The target was a glutamate ligase domain-containing protein from Lactobacillaceae.

Target sequence: TGVKHRIQYLETIDGRRVYNDSKATNVEAATVALNAFDQPIVWLAGGLDRGLPMDALTPLVKKHVKSMVVFGQTAPLMAKIAKDAGVPVQTTENVMTAVPLAYEVSRPGDVILLSPAAASWDQYPNFEVRGDDFIKAVNQLKATVESGDK

Starting minibinder sequence: DERALRELKREFAAIRGVVPPEHSERKVEKLMRFLRLRREYRRTGVLDEAEVKSVRRALREIAREQ

In silico complex, binder last:
Amino acid sequence: TGVKHRIQYLETIDGRRVYNDSKATNVEAATVALNAFDQPIVWLAGGLDRGLPMDALTPLVKKHVKSMVVFGQTAPLMAKIAKDAGVPVQTTENVMTAVPLAYEVSRPGDVILLSPAAASWDQYPNFEVRGDDFIKAVNQLKATVESGDK
Amino acid sequence: DERALRELKREFAAIRGVVPPEHSERKVEKLMRFLRLRREYRRTGVLDEAEVKSVRRALREIAREQ
Repeated sequence: TGVKHRIQYLETIDGRRVYNDSKATNVEAATVALNAFDQPIVWLAGGLDRGLPMDALTPLVKKHVKSMVVFGQTAPLMAKIAKDAGVPVQTTENVMTAVPLAYEVSRPGDVILLSPAAASWDQYPNFEVRGDDFIKAVNQLKATVESGDK
Repeated sequence: DERALRELKREFAAIRGVVPPEHSERKVEKLMRFLRLRREYRRTGVLDEAEVKSVRRALREIAREQ
């Protein structure tokens, strides 16, 4: 399964591959993750706003991202990036509510990626807790979406 | 019966982005109910039509409040 919280494959849910990159606490780390896939990305992002510009992400979003679900203090900034890139965006409360929303806008073959590009301290004590909440939400979604067939 | 589920899925898509972030839990709750409904239909072949009506009504209420 690889390194926990670092572009960590979790599950394939109804044909969507789901990756946990909660360790991406800055733009540089998220850039690596956004460039890691050939498939369209449904991107979950957000966290602590430190007043740093993030508009360098706009071309990457335009190139790789089909839809964004954003949260945390950076959500307004990330929503502007999505708008500038021409990509649909939804704002939500946290990483756990982001998971079902991401699934709803995805299709089989898409990648669902948590790569926040921000520290977690606005909502969580650390990125590990954020990542564990994401894993919990992903497990719950899988159980809810799949019939449990062998 | 699959038609009812497809129509309900389209109603979720129609309210995408209209729910304020602090109320997204309502949309998520109804989405999870829809997904459970679909899973149970896939398992049993039986659609809980009362639950379909309940989820649809709730989505329409969310849409009207925006």

All structures and outcomes described here are computed predictions, not measurements, and real binding may differ.

Trial 1 made three edits in the binder's second helix, L31A, R38H and R39M, and predicted binding became far weaker. In the starting design, Leu31 had rested against the target's Pro100 and Glu104, and Arg38 had formed a salt bridge with target Asp14 and a hydrogen bond with target Tyr103. Binder Arg39 had hydrogen-bonded to the target backbone at Ala143 while lying along Thr144, Glu146 and Ser147. The variant could not be placed reliably on the target. Shrinking a hydrophobic side chain and removing two long hydrogen-bond donors could each have contributed. The starting design remained the current lead.

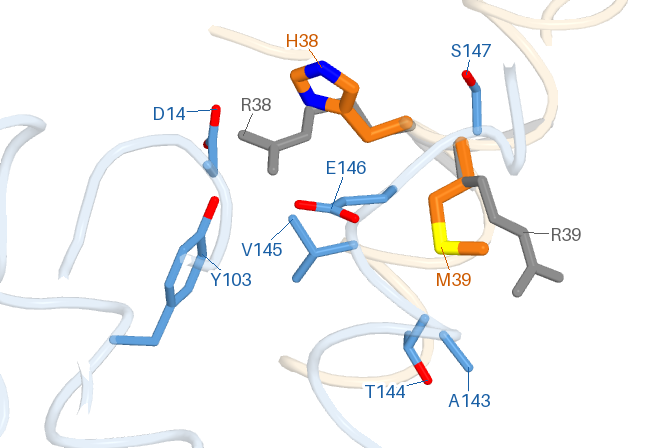
R39M and R38H are overlaid on the earlier pose near target Asp14, Tyr103 and Ala143 to Ser147, with old side chains gray, new ones orange and target residues blue. The close-ups each come from a single predicted structure, whose polar contacts are dashed; the discussion ignores those that don't recur across predictions.

Trial 2 tested R36L, also in the second helix, and the modelled interface deteriorated sharply. Binder Arg36 had only grazed target Thr144, yet with leucine there, no dependable binding arrangement emerged. So slight a contact did not explain so large a loss, and the edit was dropped.

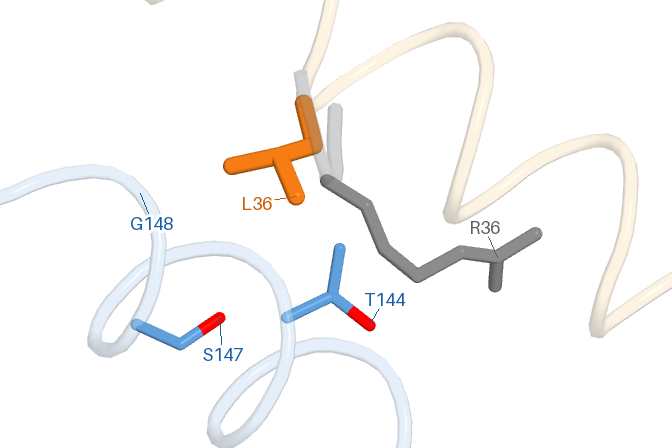
R36L is shown with target Thr144, Ser147 and Gly148.

In trial 3, F12Y in the first helix was paired with S24K in the second, a combination expected to hurt binding badly. Binder Phe12 had scarcely reached target Glu104, whereas binder Ser24 had nestled against Thr92 in a target loop and hydrogen-bonded to it. The variant's position on the target was uncertain. A long lysine may have been a poor fit where a small hydroxyl had sat, although the tyrosine's part could not be separated. Neither edit was kept.

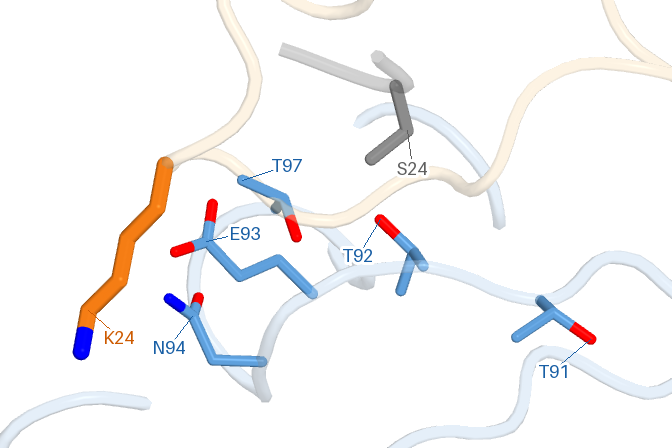
S24K is overlaid on the earlier pose beside target Thr91 to Asn94 and Thr97.

Trial 4 introduced E25S in the second helix and left predicted binding about the same. Binder Glu25 had held its negative charge close to that of target Glu93, and serine replaced this pairing with a hydrogen bond. The exchange looked chemically favorable, but relieving the repulsion was apparently not enough to matter. The current lead kept Glu25.

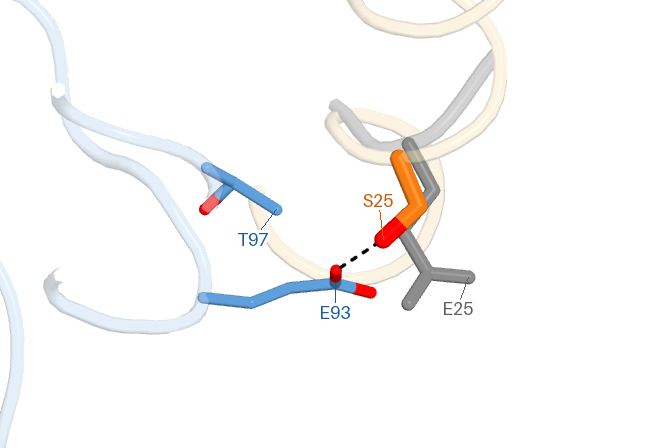
E25S appears alongside target Glu93 and Thr97.

With R42M, farther along the second helix, trial 5 made the modelled interaction much weaker. Binder Arg42 had made only glancing contact with target Val145, and the methionine variant had no well-defined placement. The contacts offered no clear reason for the loss, and Arg42 stayed.

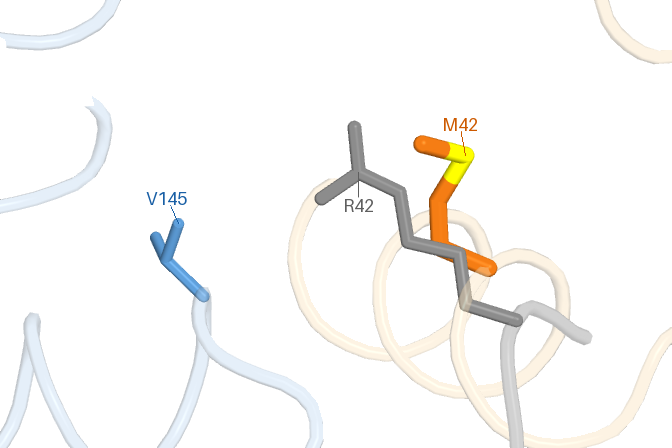
R42M is overlaid on the earlier pose next to target Val145.

Trial 6 changed two neighbors, S24E and E25L, and predicted binding fell steeply. The edits removed the serine that had bonded to target Thr92 and the glutamate that had faced target Glu93, and no reliable complex was obtained. Glutamate at binder position 24 might have crowded the loop or been repelled by Glu93, but the leucine could also have been responsible. Both edits were discarded.

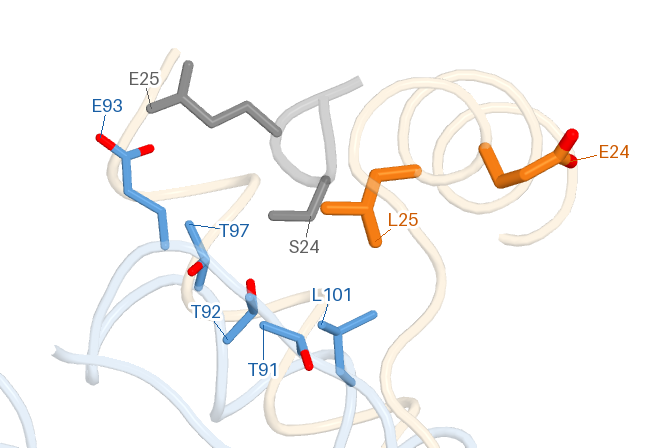
S24E and E25L are superimposed on the earlier pose with target Thr91 to Glu93, Thr97 and Leu101.

Trial 7 combined S24Y with R38A, and the modelled interface deteriorated severely. Tyrosine put a bulky ring in place of the small serine beside target Thr92, while alanine could not reproduce the arginine's links to target Asp14 and Tyr103. The binder had no convincing position on the target. Because two well-separated sets of polar contacts had been disturbed at once, either might have accounted for the result. The starting design was still the current lead.

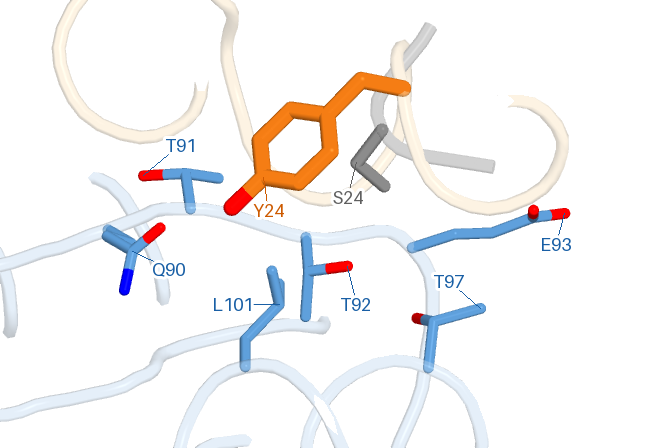
S24Y is overlaid on the earlier pose near target Gln90 to Glu93, Thr97 and Leu101.

Trial 8 tested E25R, and the modelled interaction got stronger. Where binder Glu25 had faced a like charge, Arg25 formed a salt bridge with target Glu93. Farther along the helix, binder Arg39 also gained contact with target Val145. Since neutral serine had made no clear difference, the benefit probably came from adding an attraction as well as removing a repulsion. This variant became the current lead.

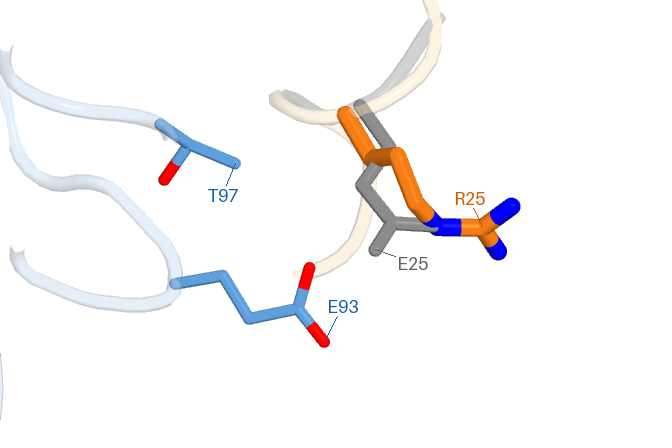
E25R is shown with target Glu93 and Thr97.

Three second-helix edits, S24A, V28A and M32I, made up trial 9, and together they were expected to hurt binding greatly. Binder Val28 had been seated against the target's Thr97, Pro100 and Leu101, a largely nonpolar helical patch, and binder Met32 had spanned target Pro100 and Thr144. The variant could not be positioned with confidence. Plausible costs included the lost hydroxyl at position 24, reduced packing at position 28 and a branched side chain with less reach at position 32. None was tested alone, and none was carried forward.

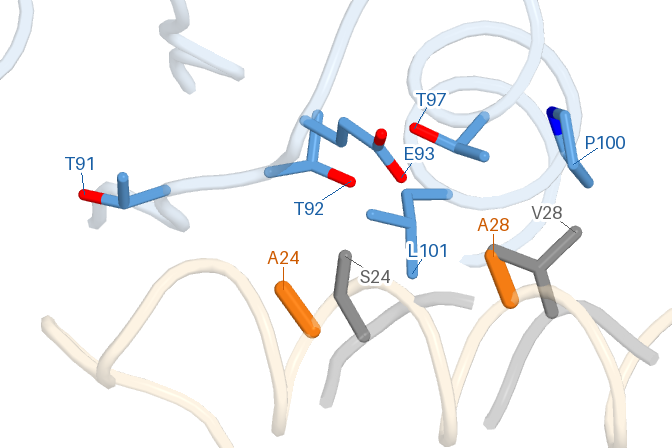
S24A and V28A are shown among target Thr91 to Glu93, Thr97, Pro100 and Leu101.

Trial 10 made the single edit R38T, and predicted binding was far weaker. Binder Arg38 had linked Asp14, in a target loop, with Tyr103, in a target helix, and without it no trustworthy arrangement was found. Threonine can form hydrogen bonds, but it is short and uncharged, so the arginine's reach, its charge or both were probably needed. Arg38 was retained.

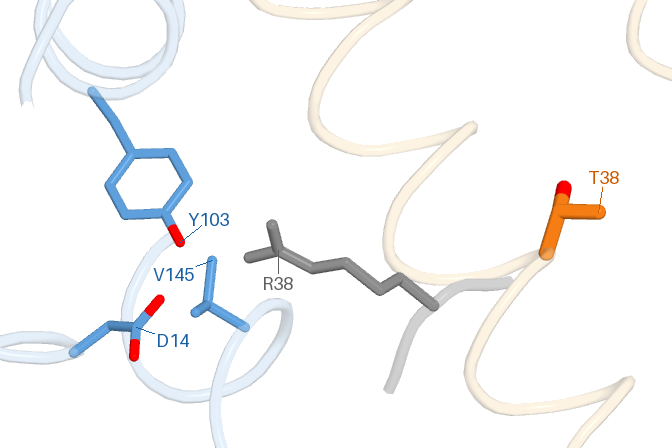
R38T is superimposed on the earlier pose with target Asp14, Tyr103 and Val145.

V28L and R39Y came together in trial 11, and the modelled interaction weakened greatly. The variant had no settled position on the target. Leucine may have been too large for the valine's seat on target Thr97, Pro100 and Leu101. Alternatively, a stiff tyrosine ring may have been unable to follow target Val145 to Ser147 and bond to the Ala143 backbone, as the flexible arginine had. The current lead was unchanged.

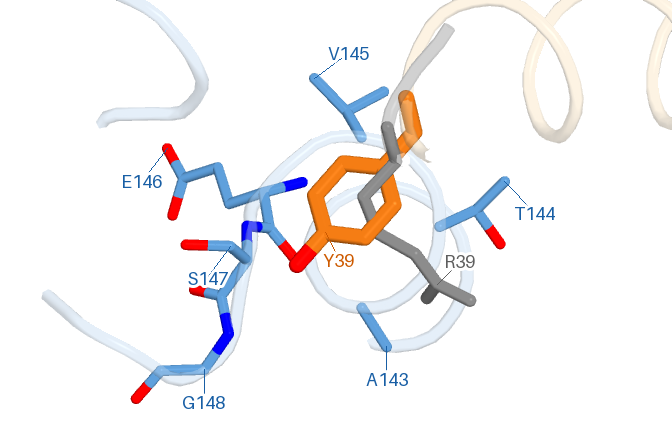
R39Y is overlaid on the earlier pose along target Ala143 to Gly148.

Trial 12 combined R25A and L31Y in the second helix with I62L in the third, and the modelled interface improved. Binder Ala25 gave up the salt bridge to target Glu93 but hydrogen-bonded to that residue through the backbone. Binder Tyr31 kept the leucine's contacts with target Pro100 and Glu104 and also reached Tyr103. Nearby, binder Lys27 traded its hydrogen bond with target Gln90 for a salt bridge with Glu104. Position 62 had no lasting contact with the target before or after. The broader aromatic surface at position 31 was a plausible source of the gain, although this trial did not isolate it. All three edits passed into the current lead.

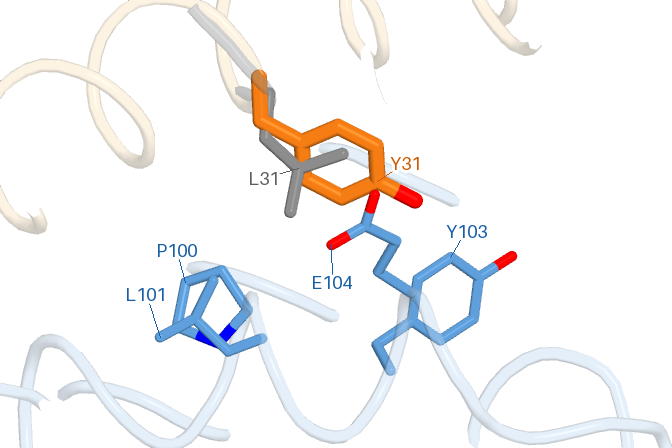
L31Y is shown against target Pro100, Leu101, Tyr103 and Glu104.

Trial 13 placed R6E in the first helix, with essentially no change in predicted binding. Neither arginine nor glutamate made persistent contact with the target, which probably explained why even a charge reversal was tolerated. The edit was not adopted.

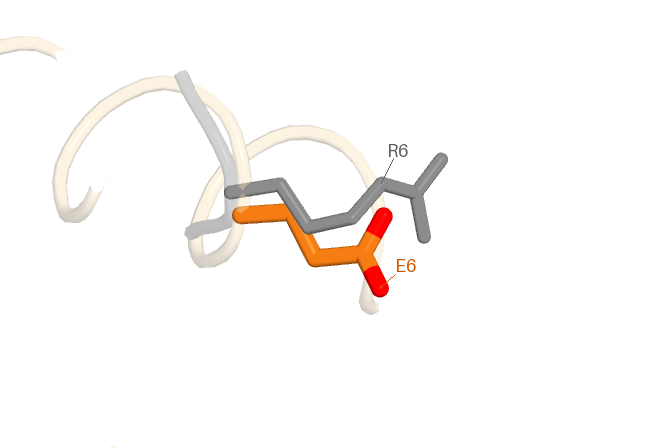
R6E is shown with no target residue close enough to be drawn.

Trial 14 applied the reversions Y31L and L62I, and the modelled interaction became much weaker. Binder Leu31 touched target Pro100, Leu101 and Glu104 but no longer reached Tyr103. Binder Lys27 swung back from target Glu104 to Gln90, and binder Met32 lost contact with target Leu141. Since Ala25 was still present, the current lead evidently depended on Tyr31, Leu62 or both. The tyrosine was the likelier contributor, because position 62 again stayed clear of the target, though an indirect effect through the binder's fold remained possible. Both reversions were rejected.

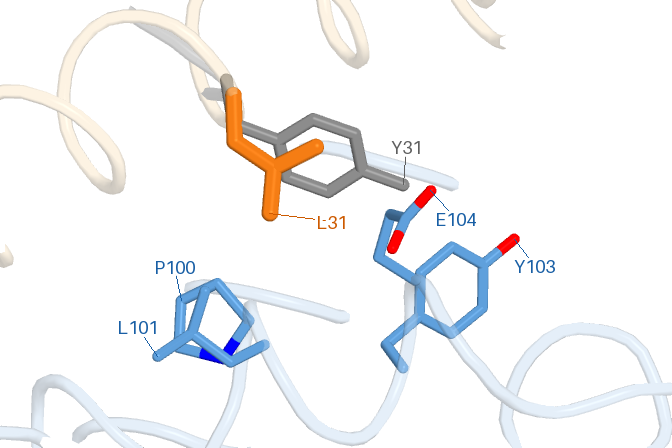
Y31L is shown against target Pro100, Leu101, Tyr103 and Glu104.

In trial 15, R43K in the second helix left the modelled interaction about as strong as before. Binder Arg43 had merely brushed target Ser147 and Asp149, and lysine kept the charge without making any sustained contact. Those marginal contacts seemed to contribute little, and the current lead kept its arginine.

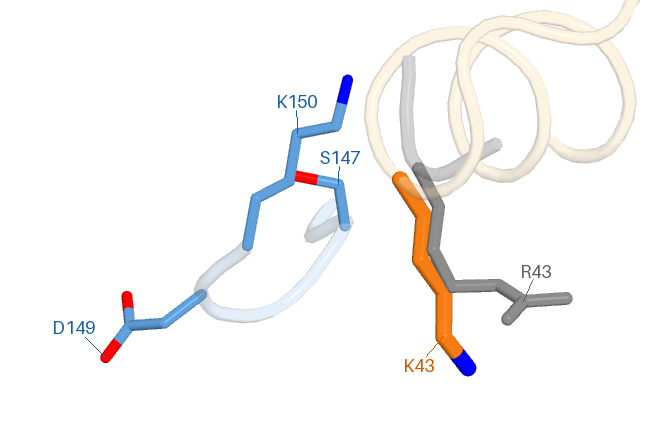
R43K appears with target Ser147, Asp149 and Lys150.

Trial 16 brought together Y31F, L35M and R36S, all in the second helix, and predicted binding was weaker. Binder Phe31 met the same target residues as tyrosine had, and Met35, like leucine, lay against target Tyr103 and Val145. Binder Ser36 only skimmed target Thr144, which Arg36 had leaned on in the current lead. The missing tyrosine hydroxyl, the more flexible methionine or serine's lower tendency to form a helix might have mattered, but the largely preserved contacts did not identify a cause. The edits were set aside.

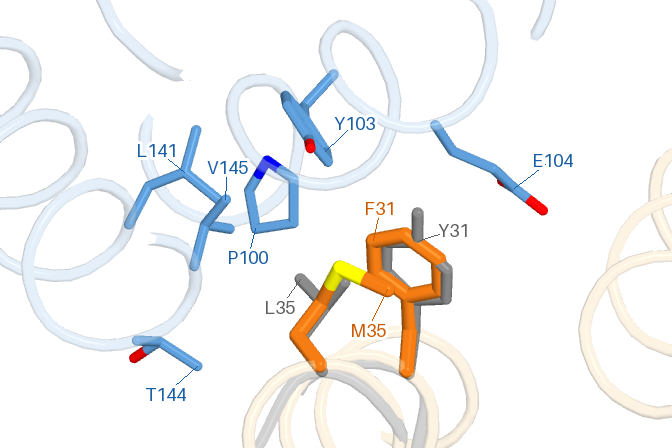
Y31F and L35M are shown with target Pro100, Tyr103, Glu104, Leu141, Thr144 and Val145.

Trial 17 paired K27Y with R36A in the second helix, a combination expected to help binding. Binder Lys27 had touched target Leu101 and formed a salt bridge with Glu104, whereas Tyr27 lay against both and hydrogen-bonded to Glu104. Binder Ala36 retained only faint contact with target Thr144. In the first helix, binder Arg16 gained hydrogen bonds to target Gln90 and the Leu101 backbone, and it packed against Leu101 instead of Val105. Binder Tyr31 lost its contact with target Pro100. A ring tipped with a hydroxyl plausibly suited the adjacent nonpolar and acidic target residues, but the two edits were not tested separately. Both entered the current lead.

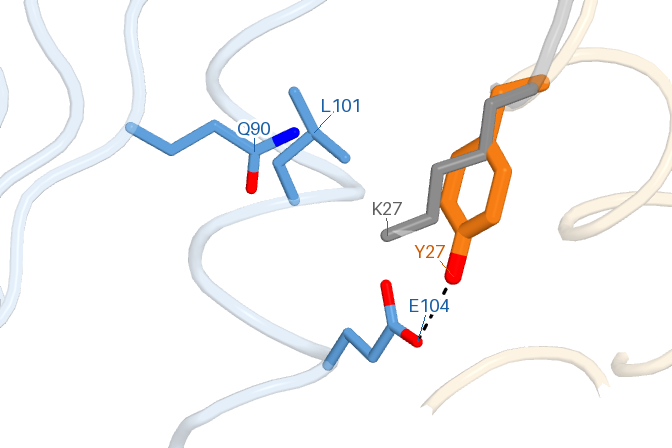
K27Y is shown with target Gln90, Leu101 and Glu104.

Trial 18 combined F12R and A36L, and the modelled interface deteriorated sharply. Binder Arg12 formed a salt bridge with target Glu104, which phenylalanine had hardly reached, and binder Tyr31 regained target Pro100. However, binder Arg16 lost its packing against target Gln90 and Leu101 and its hydrogen bond to the Leu101 backbone. A second arginine near Glu104 may have displaced the first. Binder Leu36 only grazed target Thr144, as alanine had, but leucine at this position had been damaging on its own in trial 2 and could also have been the cause. Neither edit was kept.

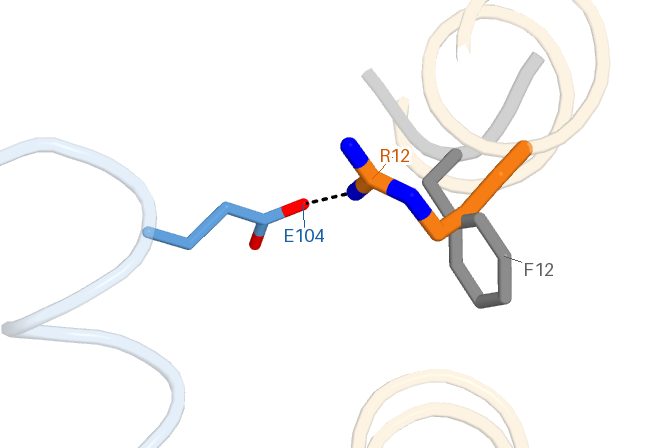
F12R is shown beside target Glu104.

The best design overall came from trial 17. It differed from the start by E25A, K27Y, L31Y, R36A and I62L, its interface was modelled with confidence, and its predicted binding was far stronger.

Final sequence: DERALRELKREFAAIRGVVPPEHSARYVEKYMRFLALRREYRRTGVLDEAEVKSVRRALRELAREQ

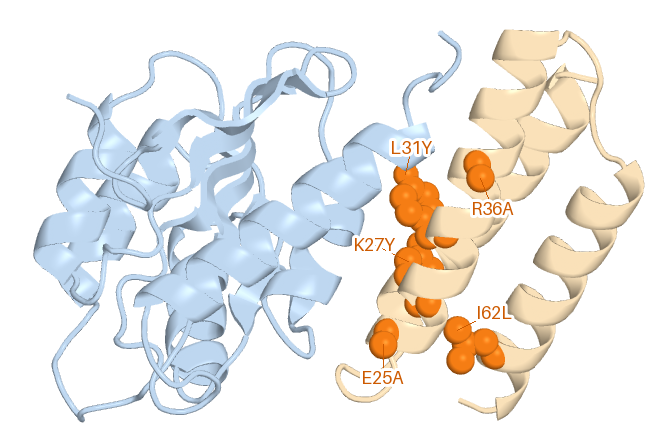
The whole final complex shows the target in pale blue and the binder in pale orange, with side chains that differ from the start as orange spheres.

Against this target, the predictions favored a binder helix with a nonpolar center and polar contacts on either side. In the center, binder Val28 and Met32 covered the patch around target Pro100, and Leu35 met target Tyr103 and Val145. Tyrosines at binder positions 27 and 31, each introduced with other edits, supplied broad surfaces against target Leu101, Tyr103 and Glu104. On one side, the small Ser24 hydrogen-bonded to target Thr92 and Glu93, while Arg16 reached from the first helix to target Gln90, Leu101 and Glu104. Binder position 25 did better with arginine than glutamate, although alanine served in the best design. On the other side, the predictions favored long arginines at binder positions 38 and 39, bonded to target Tyr103 and the Ala143 backbone, respectively. The evidence was more direct for Arg38, even though its salt bridge to target Asp14 was absent from the final model.

The predictions disfavored leucine at binder position 36, threonine at 38 and methionine at 42. With less certainty, because the edits came in groups, they also argued against replacing Ser24 or Arg39, resizing Val28, returning position 31 to leucine, or adding an arginine at position 12 that might compete with Arg16 for the target's Glu104.